# Substitutions in a minibinder against a MobB domain protein

A phenylalanine on a β-strand of the target sits among other hydrophobic side chains, with charged residues around the rim of the patch. The target is a molybdopterin-guanine dinucleotide biosynthesis protein B (MobB) domain-containing protein from a Bacteroidota bacterium, and the binder is a 64-residue miniprotein. No binding was measured: all structures and outcomes here come from computational prediction.

Target sequence: MKKAPKTIIISGTTRNVGKTTFACQLIEKYKSEGVTAIKISPHFHNLNSDADIIFSNNDFIIIKEHNFDGNKDSSRMLNAGAKEVFFIMTKDENLDEIVNYLFNIIDINTRIIIESAAIRRYIEPVFFYLLYNDEYSNIKHQNIDLDKFVDLRINSKDIL

Starting binder: QKIFLDLSDPSPDGFDEITETLAKFDPEKLELIEWIAEAQGKGNKKAKKVFYKALEDALERRQQ

Modelled complex:
Amino acid sequence: MKKAPKTIIISGTTRNVGKTTFACQLIEKYKSEGVTAIKISPHFHNLNSDADIIFSNNDFIIIKEHNFDGNKDSSRMLNAGAKEVFFIMTKDENLDEIVNYLFNIIDINTRIIIESAAIRRYIEPVFFYLLYNDEYSNIKHQNIDLDKFVDLRINSKDIL
Amino acid sequence: QKIFLDLSDPSPDGFDEITETLAKFDPEKLELIEWIAEAQGKGNKKAKKVFYKALEDALERRQQ
């Protein structure tokens, strides 16, 4: 497991619990340090023809986001003041390989904000958040092993 | 070492437990928790007041 002493990991109990909005608040807080933001999605989408693909194989795709004008979560992170933003499409089983690749191109000791639950299996961050709402208050079953690592559980109604 | 902040039902009876938990966190974790408590205070000033009093007491315990 890699120690990432300035990395903050944000997870949520469900979609649309406000993970990206909270990530953007953290990006704004730390932007003067230079923030690398990373969003990891299990869903594979068609890419625009001008997408900046940093790495791609049969299992996962790593994209560097440059577009400030979209409503995409990665564009919101750029607008929040992130120095650079990566969007990663992958299944969870590939995250160990992705972490090894990422930290060959990103200094692990810089301020990094990651929207992902499963990456906590491979990175020891300074802080691991779990956002929840009244309908979905528990960590997802597939991530129950990570519940013991959560530093703070936050009801999204209290911060968004 | 988990903190569950719920502004809809703040409990002053849990004050000592909160204080002991906060005293164990390193400074950067405390800074992040304090930043969250400011955001929470928008909707519940009473819960914010209880949290900051616990934080103050936790910091005093560390200096002893």
């Amino acid at each position: 497991m890699k120690k990432a002493p300035k990395t903050i990991i944000i997870s949520g109990t469900t979609r649309n619990v406000g993970k990206t909005t909270f990530a953007c608040q953290l990006i704004e807080k730390y932007k003067s340090e230079g923030v690398t933001a990373i969003k990891i999605s299990p869903h594979f989408h068609n890419l625009n023809s001008d997408a900046d693909i940093i790495f791609s194989n049969n299992d996962f795709i790593i994209i560097k986001e440059h577009n400030f004008d979209g409503n995409k979560d990665s564009s919101r992170m750029l607008n929040a003041g992130a120095k650079e933003v990566f969007f990663i499409m992958t299944k969870d089983e590939n995250l160990d390989e992705i972490v090894n690749y990422l930290f060959n191109i990103i200094d692990i000791n810089t301020r990094i904000i990651i929207e992902s639950a499963a990456i906590r299996r491979y990175i020891e961050p300074v802080f691991f958040y779990l956002l929840y709402n009244d309908e979905y208050s528990n960590i997802k079953h597939q991530n129950i092993d990570l519940d013991k690592f959560v530093d703070l559980r936050i009801n999204s109604k209290d911060i968004l | 070492q988990k903190i569950f902040l719920d502004l809809s039902d703040p409990s002053p009876d849990g004050f000592d437990e909160i204080t002991e938990t906060l005293a164990k966190f390193d400074p950067e974790k405390l800074e992040l928790i304090e930043w969250i408590a400011e955001a929470q205070g928008k909707g519940n000033k009473k819960a914010k007041k209880v949290f900051y009093k616990a934080l103050e007491d936790a910091l005093e315990r560390r200096q002893q």

The binder's second helix covers that phenylalanine, target Phe127, and its neighbors, while its N-terminal loop runs beside target Leu152 and Arg153. Each design is built on and compared with the reference, the best design so far. Substitutions are always in the binder.

## Design 1

Phe4, a loop residue resting against target Arg153, changes to Pro. Computed binding goes up, and this design becomes the reference. Pro4 keeps the Arg153 contact and adds target Val150. Proline restricts the backbone, which may hold the loop in a shape that suits this edge of the site.

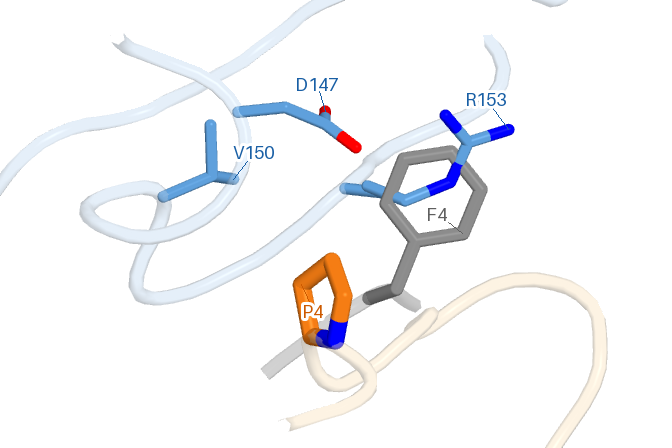
Phe4 to Pro near target Asp147, Val150 and Arg153, with the old binder overlaid on the new pose (old side chain gray, new orange, target residues blue). These views use one predicted model apiece and draw its polar contacts as dashes; some don't hold up in repeat predictions, and the text doesn't count them.

## Design 2

Glu28 goes to Val and Ile36 to Leu, both in the second helix. Glu28 touches target Val126, and Ile36 lies against target Phe22, Tyr129, Leu152 and Ile154. This is a much poorer predicted binder, and the reference stays. The model cannot place it reliably, so contacts offer no explanation and neither substitution can be singled out.

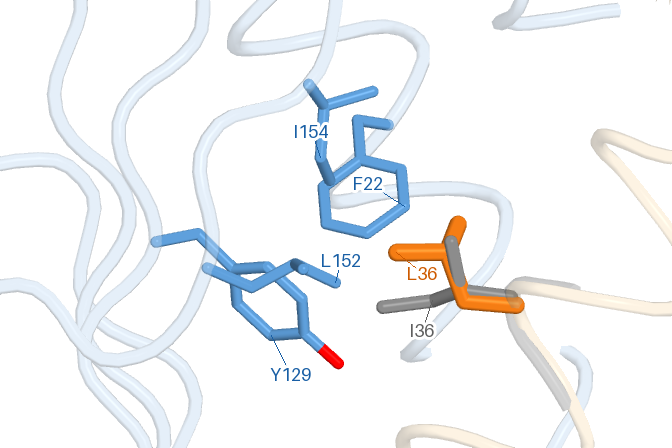
Ile36 to Leu with target Phe22, Tyr129, Leu152 and Ile154.

## Design 3

The helix takes Lys29 to Phe and Leu32 to Val. Binder Lys29 lies across target Val126 and Phe127 and forms a salt bridge with Asp151; Leu32 meets target Ile8, Tyr30 and Phe127. Computed binding goes down, and neither change is kept. The pose is uncertain, but phenylalanine cannot form the salt bridge and valine has less reach, so either could matter.

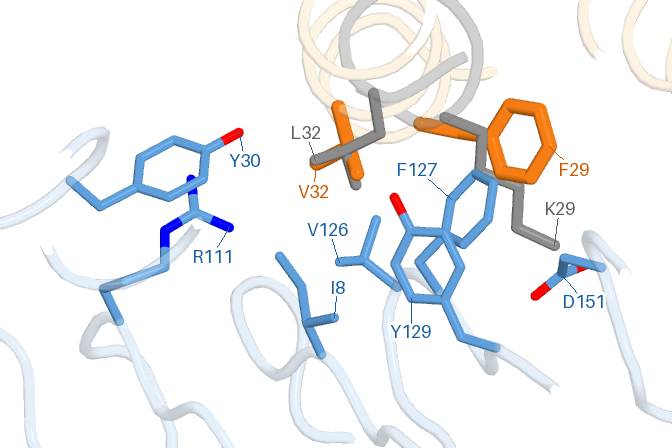
Leu32 to Val and Lys29 to Phe among target Ile8, Tyr30, Val126, Phe127 and Asp151.

## Design 4

This design combines Lys2 to His, Phe25 to Tyr and Ala39 to Lys. The old residues only graze target Lys148, Asp151 and Asp158, respectively. The result is a better predicted binder, and all three carry forward. His2 settles against Lys148 and hydrogen-bonds to the backbone of target Val150. The Tyr25 hydroxyl bonds to Asp151, and helical Lys39 to target Gln25. Turning marginal contacts into hydrogen bonds probably helps, though the credit cannot be divided.

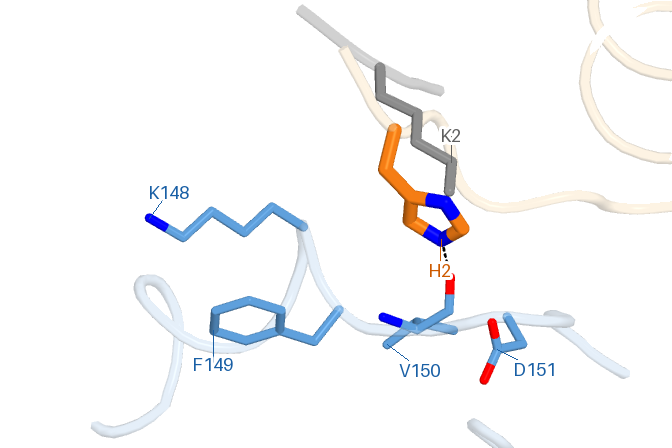
Lys2 to His beside target Lys148, Phe149, Val150 and Asp151.

## Design 5

Three loop positions change: Asp6 to Gly, Leu7 to Ala and Tyr25 to Phe. Asp6 hydrogen-bonds to target Tyr132 and pairs with Arg153, Leu7 brushes target Leu152, and Tyr25 bonds to target Asp151. Computed binding drops, so the reference stands. None of the new residues holds a steady contact, and binder His2 and Pro4 also lose interactions. Binder Arg61 finds Asp151, but that apparently cannot offset the loosened loop.

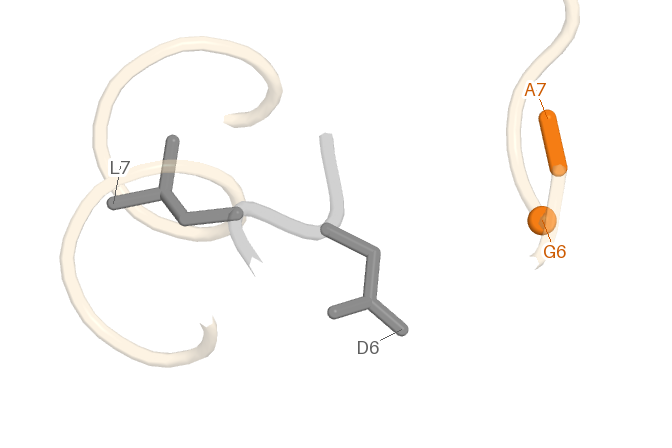
Asp6 to Gly and Leu7 to Ala, with the old binder overlaid on the new pose and no target residue near enough to draw.

## Design 6

Leu32 alone changes to Ile. The leucine contacts target Ile8, Tyr30 and Phe127, and its backbone hydrogen-bonds to target Tyr129. Computed binding falls sharply, and Leu32 stays. Ile32 touches Ile8, Phe127 and Tyr129 but loses Tyr30 and the hydrogen bond, while binder His2, Ile36 and Lys39 each give up an interaction. Isoleucine branches closer to the backbone, which may shift the helix in these surroundings.

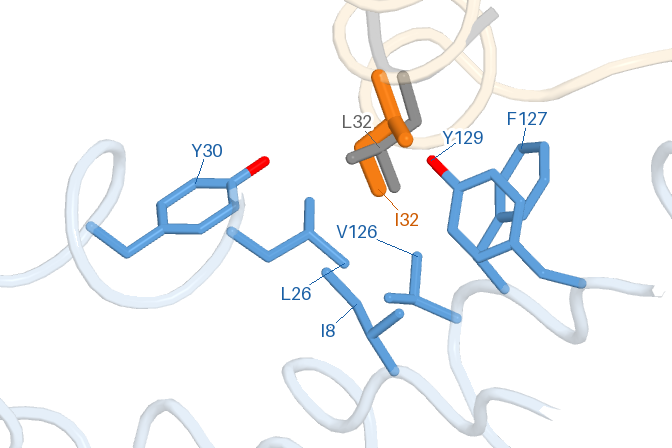
Leu32 to Ile among target Ile8, Leu26, Tyr30, Val126, Phe127 and Tyr129.

## Design 7

Leu7 to Ala is paired with Glu31 to Thr. Leu7 lightly touches target Leu152, and helical Glu31 forms a salt bridge with target Lys29. The pair gives a far poorer predicted binder and is dropped. No dependable pose emerges; losing the negative charge and trimming the loop side chain are both plausible causes.

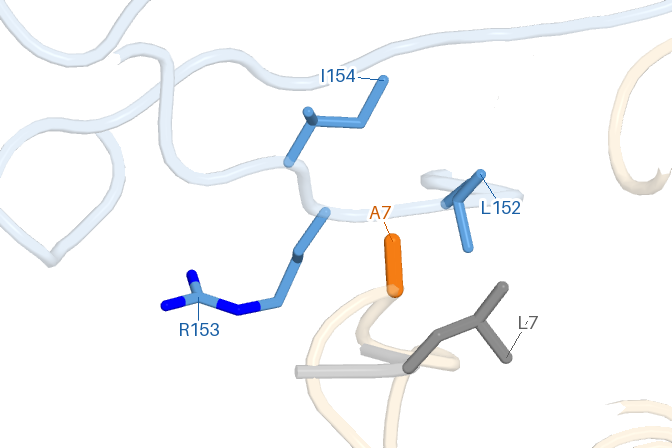
Leu7 to Ala near target Leu152, Arg153 and Ile154.

## Design 8

The substitutions are Leu5 to Ile and Tyr25 to Trp. Leu5 rests on target Leu152 and shares a backbone hydrogen bond with Arg153; Tyr25 bonds to target Asp151. Computed binding rises, making this the new reference.

Ile5 adds a backbone bond to Asp151, and Trp25 spreads over Asp151 and target Phe127. Binder Leu7 now pairs with the Arg153 backbone and Ser8 with that of target Asn155, although the helix sheds some contacts. Isoleucine favors extended backbones and may help the loop lie along the target's strand, but its effect is not separated from the tryptophan's.

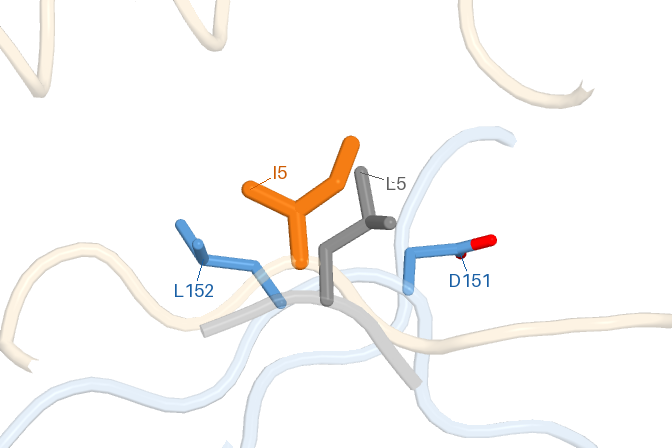
Leu5 to Ile beside target Asp151 and Leu152.

## Design 9

Here Trp25 goes to Tyr, Ile36 to Ser and Gln40 to His. Trp25 covers target Phe127 and Asp151, Ile36 meets target Phe22, Tyr129 and Leu152, and Gln40 skims target Ile154, Asp158 and Ile159. Computed binding goes down steeply, and nothing is kept. Ser36 hydrogen-bonds to Tyr129, and His40 to target Gln25 and the Asp158 backbone. However, Tyr25 only grazes Asp151 and binder Ile5 loses its bond there, losses that may outweigh the gains.

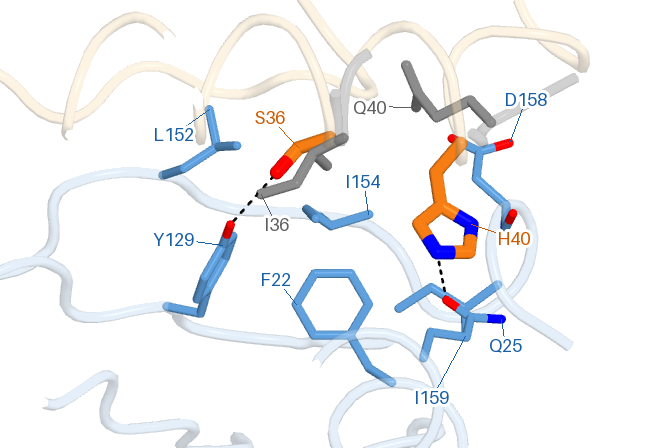
Gln40 to His and Ile36 to Ser with target Phe22, Gln25, Tyr129, Asp158 and Ile159.

## Design 10

The helix receives Leu32 to Ala, Lys39 to Phe and Gln40 to Glu. Leu32 sits among target Ile8, Tyr30, Phe127 and Tyr129, Lys39 leans on target Gln25, and Gln40 is loosely near target Asp158. A much poorer predicted binder results, leaving the reference in place. Phe39 still meets Gln25, but Ala32 reaches only Phe127, and the salt bridges of binder Glu28 and Glu31 vanish. An underfilled patch may contribute, as may repulsion between Glu40 and Asp158.

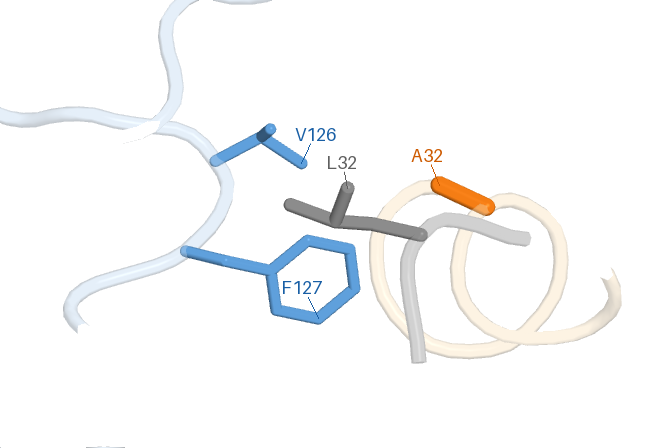
Leu32 to Ala near target Val126 and Phe127, with the old binder overlaid on the new pose.

## Design 11

Ser8 to Ala accompanies Leu32 to Ile. Loop residue Ser8 hydrogen-bonds to target Asp158 and the Asn155 backbone, while Leu32 occupies the patch around target Phe127. Computed binding is far lower, and the pair is set aside. Ala8 cannot make the hydroxyl's bonds, binder Leu7 loses its backbone pairing, and Ile32 retains only Phe127. As in Design 6, isoleucine seems to seat poorly in an otherwise unchanged helix.

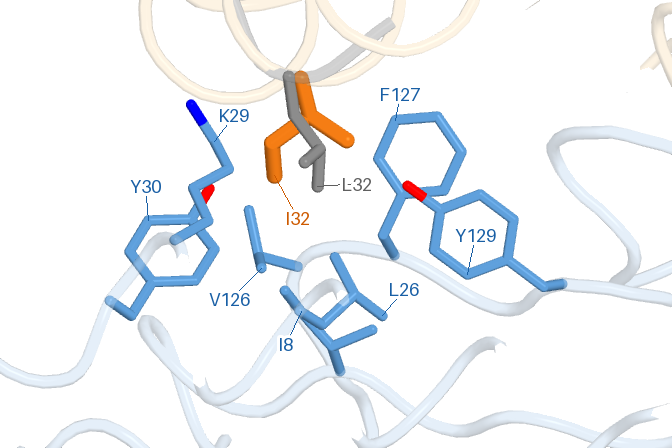
Leu32 to Ile with target Ile8, Tyr30, Val126, Phe127 and Tyr129.

## Design 12

Ile5 and Ile33 both change to Met. Ile5 pairs with the backbones of target Asp151 and Arg153, helical Ile33 touches target Phe127, and both contact target Leu152. The design is a markedly poorer predicted binder, so the isoleucines remain. Both methionines keep Leu152, but Met5 loses the Asp151 bond, Met33 loses Phe127, and binder Leu7 detaches. Flexible, unbranched side chains may brace this region less well.

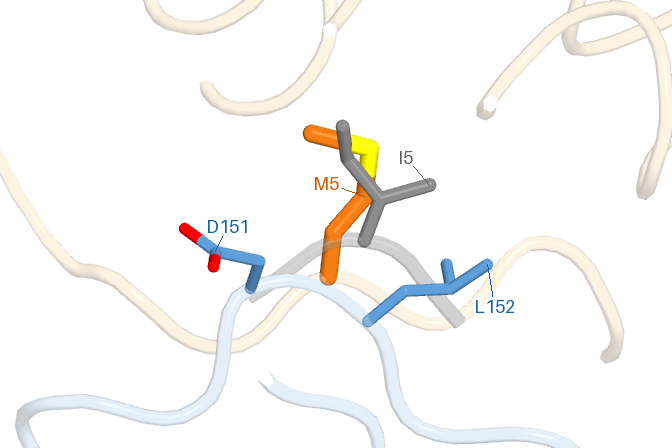
Ile5 to Met beside target Asp151 and Leu152.

## Design 13

This design makes Glu31 to Asp, Leu32 to Ile and Ile36 to Ser. Glu31 pairs with target Lys29, and Leu32 and Ile36 cover the hydrophobic surface on either side of target Tyr129. Computed binding is about level, and the reference is retained. Asp31 keeps the salt bridge, Ser36 hydrogen-bonds to Tyr129, and Ile32 reaches target Ile8, Val126, Phe127 and Tyr129. A smaller residue one helical turn away may let the isoleucine settle.

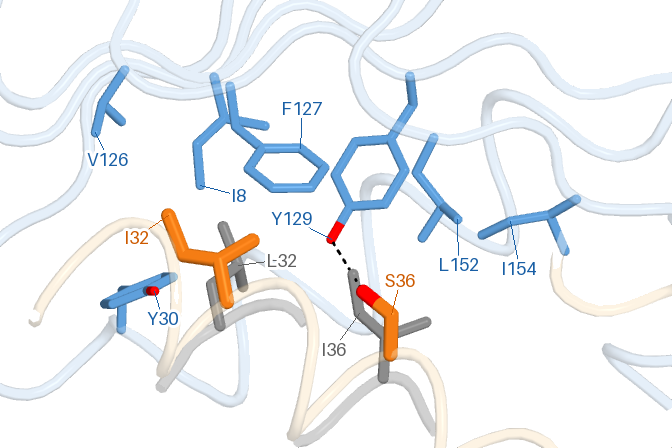
Leu32 to Ile and Ile36 to Ser with target Ile8, Val126, Phe127, Tyr129 and Leu152.

## Design 14

Glu31, the salt-bridge partner of target Lys29, changes to Asp by itself. Computed binding declines heavily, and Glu31 stays. Asp31 makes no lasting contact. Being one carbon shorter, it probably falls short of the lysine here, whereas the accompanying substitutions in Design 13 appear to bring it within reach.

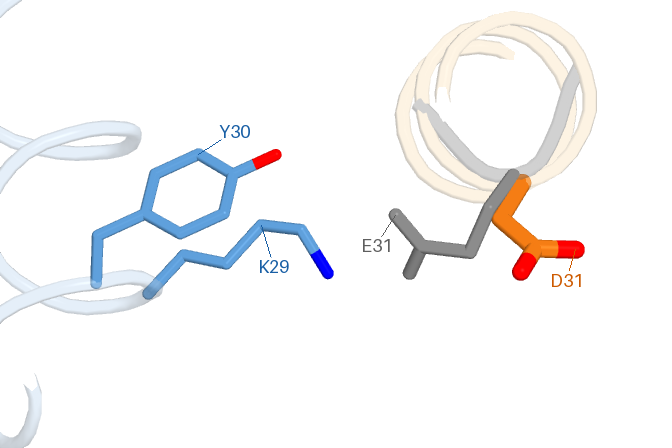
Glu31 to Asp near target Lys29 and Tyr30.

## Design 15

The changes are Glu31 to Gln, Leu32 to Phe and Ile36 to Leu. The old residues supply the bridge to target Lys29 and hydrophobic contacts with target Phe127 and Phe22, respectively. This is a far poorer predicted binder and is not adopted. Phe32 extends to target Leu26 and Lys29, and Leu36 keeps Phe22, but neutral Gln31 has no steady partner. Binder Lys29 also loses its bridge to target Asp151. Extra bulk seems unable to replace the charge pairs.

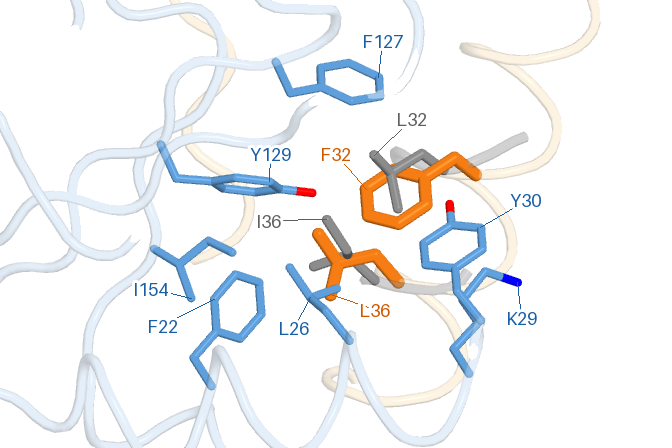
Leu32 to Phe and Ile36 to Leu among target Phe22, Leu26, Tyr30, Phe127 and Tyr129.

## Design 16

Ile5 and Asp6 each go to Ala. Ile5 runs along target Asp151 to Arg153, and Asp6 engages target Tyr132 and Arg153. Computed binding goes down a long way, and the reference holds. The binder's placement is unreliable, but the loop probably suffers from losing a hydrophobic anchor and a carboxylate together.

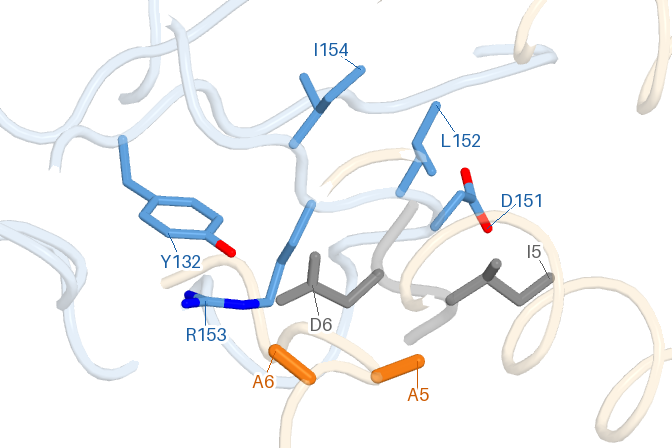
Asp6 to Ala and Ile5 to Ala, overlaid on the earlier pose, with target Tyr132, Leu152 and Arg153.

## Design 17

Leu7 goes to Ile, Glu31 to Lys and Leu32 to Arg. Leu7 lies along target Leu152 to Ile154, Glu31 pairs with target Lys29, and Leu32 fills the patch by target Phe127. The variant is a much poorer predicted binder and is discarded. Its pose is unresolved. In the earlier arrangement, Lys31 would face a like charge and Arg32 would bury a charge among hydrophobic residues, both likely costs.

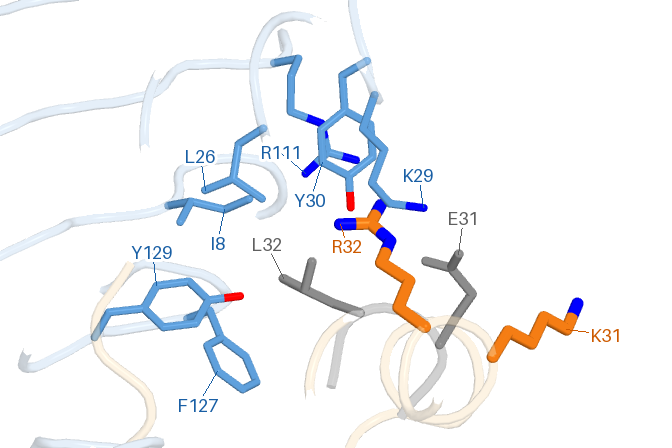
Leu32 to Arg and Glu31 to Lys, overlaid on the earlier pose, with target Ile8, Lys29, Tyr30 and Phe127.

## Design 18

Ser8 to Ala, Leu32 to Ile and Ile36 to Ser come together. Ser8 bonds to target Asn155 and Asp158, Leu32 contacts target Ile8, Tyr30, Phe127 and Tyr129, and Ile36 meets target Phe22, Tyr129 and Leu152. Computed binding goes up, and the design becomes the reference.

Ala8 only brushes Asp158, but Ile32 touches Ile8, Phe127, Tyr129 and target Val126. Ser36 hydrogen-bonds to Tyr129, and binder Trp35 regains Phe22. The sole difference from Design 11 is Ser36, so serine is decisive in this background, probably by making room for the helix to seat with Ile32.

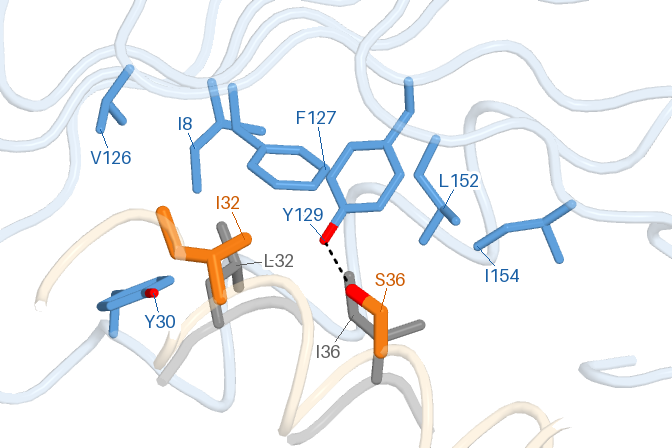
Leu32 to Ile and Ile36 to Ser among target Ile8, Tyr30, Val126, Phe127 and Tyr129.

## The resulting binder

Design 18 is the best overall, a far better predicted binder than the start, with a confidently modelled interface. It carries His2, Pro4, Ile5, Ala8, Trp25, Ile32, Ser36 and Lys39.

Final binder: QHIPIDLADPSPDGFDEITETLAKWDPEKLEIIEWSAEKQGKGNKKAKKVFYKALEDALERRQQ

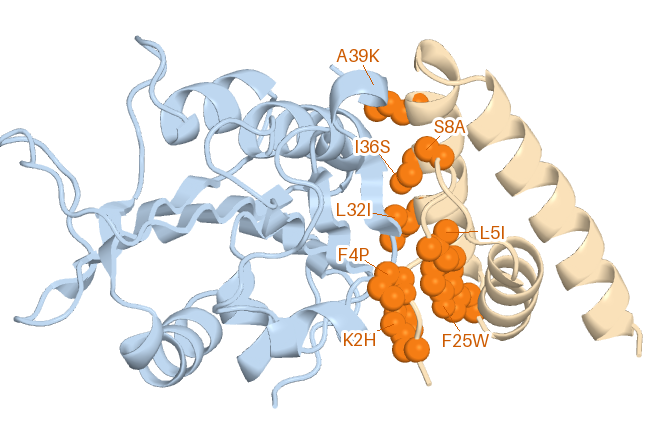
The whole final complex, with the target pale blue, the binder pale orange and side chains that differ from the start as orange spheres.

## What this target wants

The predictions favor hydrophobic cover for target Phe127, supplied by binder Trp25, Ile32 and Ile33, with Trp35 against target Phe22 and Leu26. Binder positions 32 and 36 are best chosen together: Ile32 fares well only alongside small, polar Ser36, which bonds to target Tyr129.

They also favor an extended loop along target Val150 to Arg153, with binder Pro4, branched Ile5 pairing backbone to backbone, and acidic Asp6 meeting target Tyr132 and Arg153. Around the rim, the favored design matches binder Glu28 to target Arg111 and binder Lys29 to target Asp151. It also retains Glu31, which bridges to target Lys29 in earlier references, though that bridge is not evident in the final interface.

The predictions argue against shortening Glu31 alone or placing Ile32 beside Ile36. Less certainly, because these changes come in combinations, they disfavor removing the charge at binder position 6 or 31, methionine at 5 and 33, and a much smaller, bulkier or charged side chain at 32.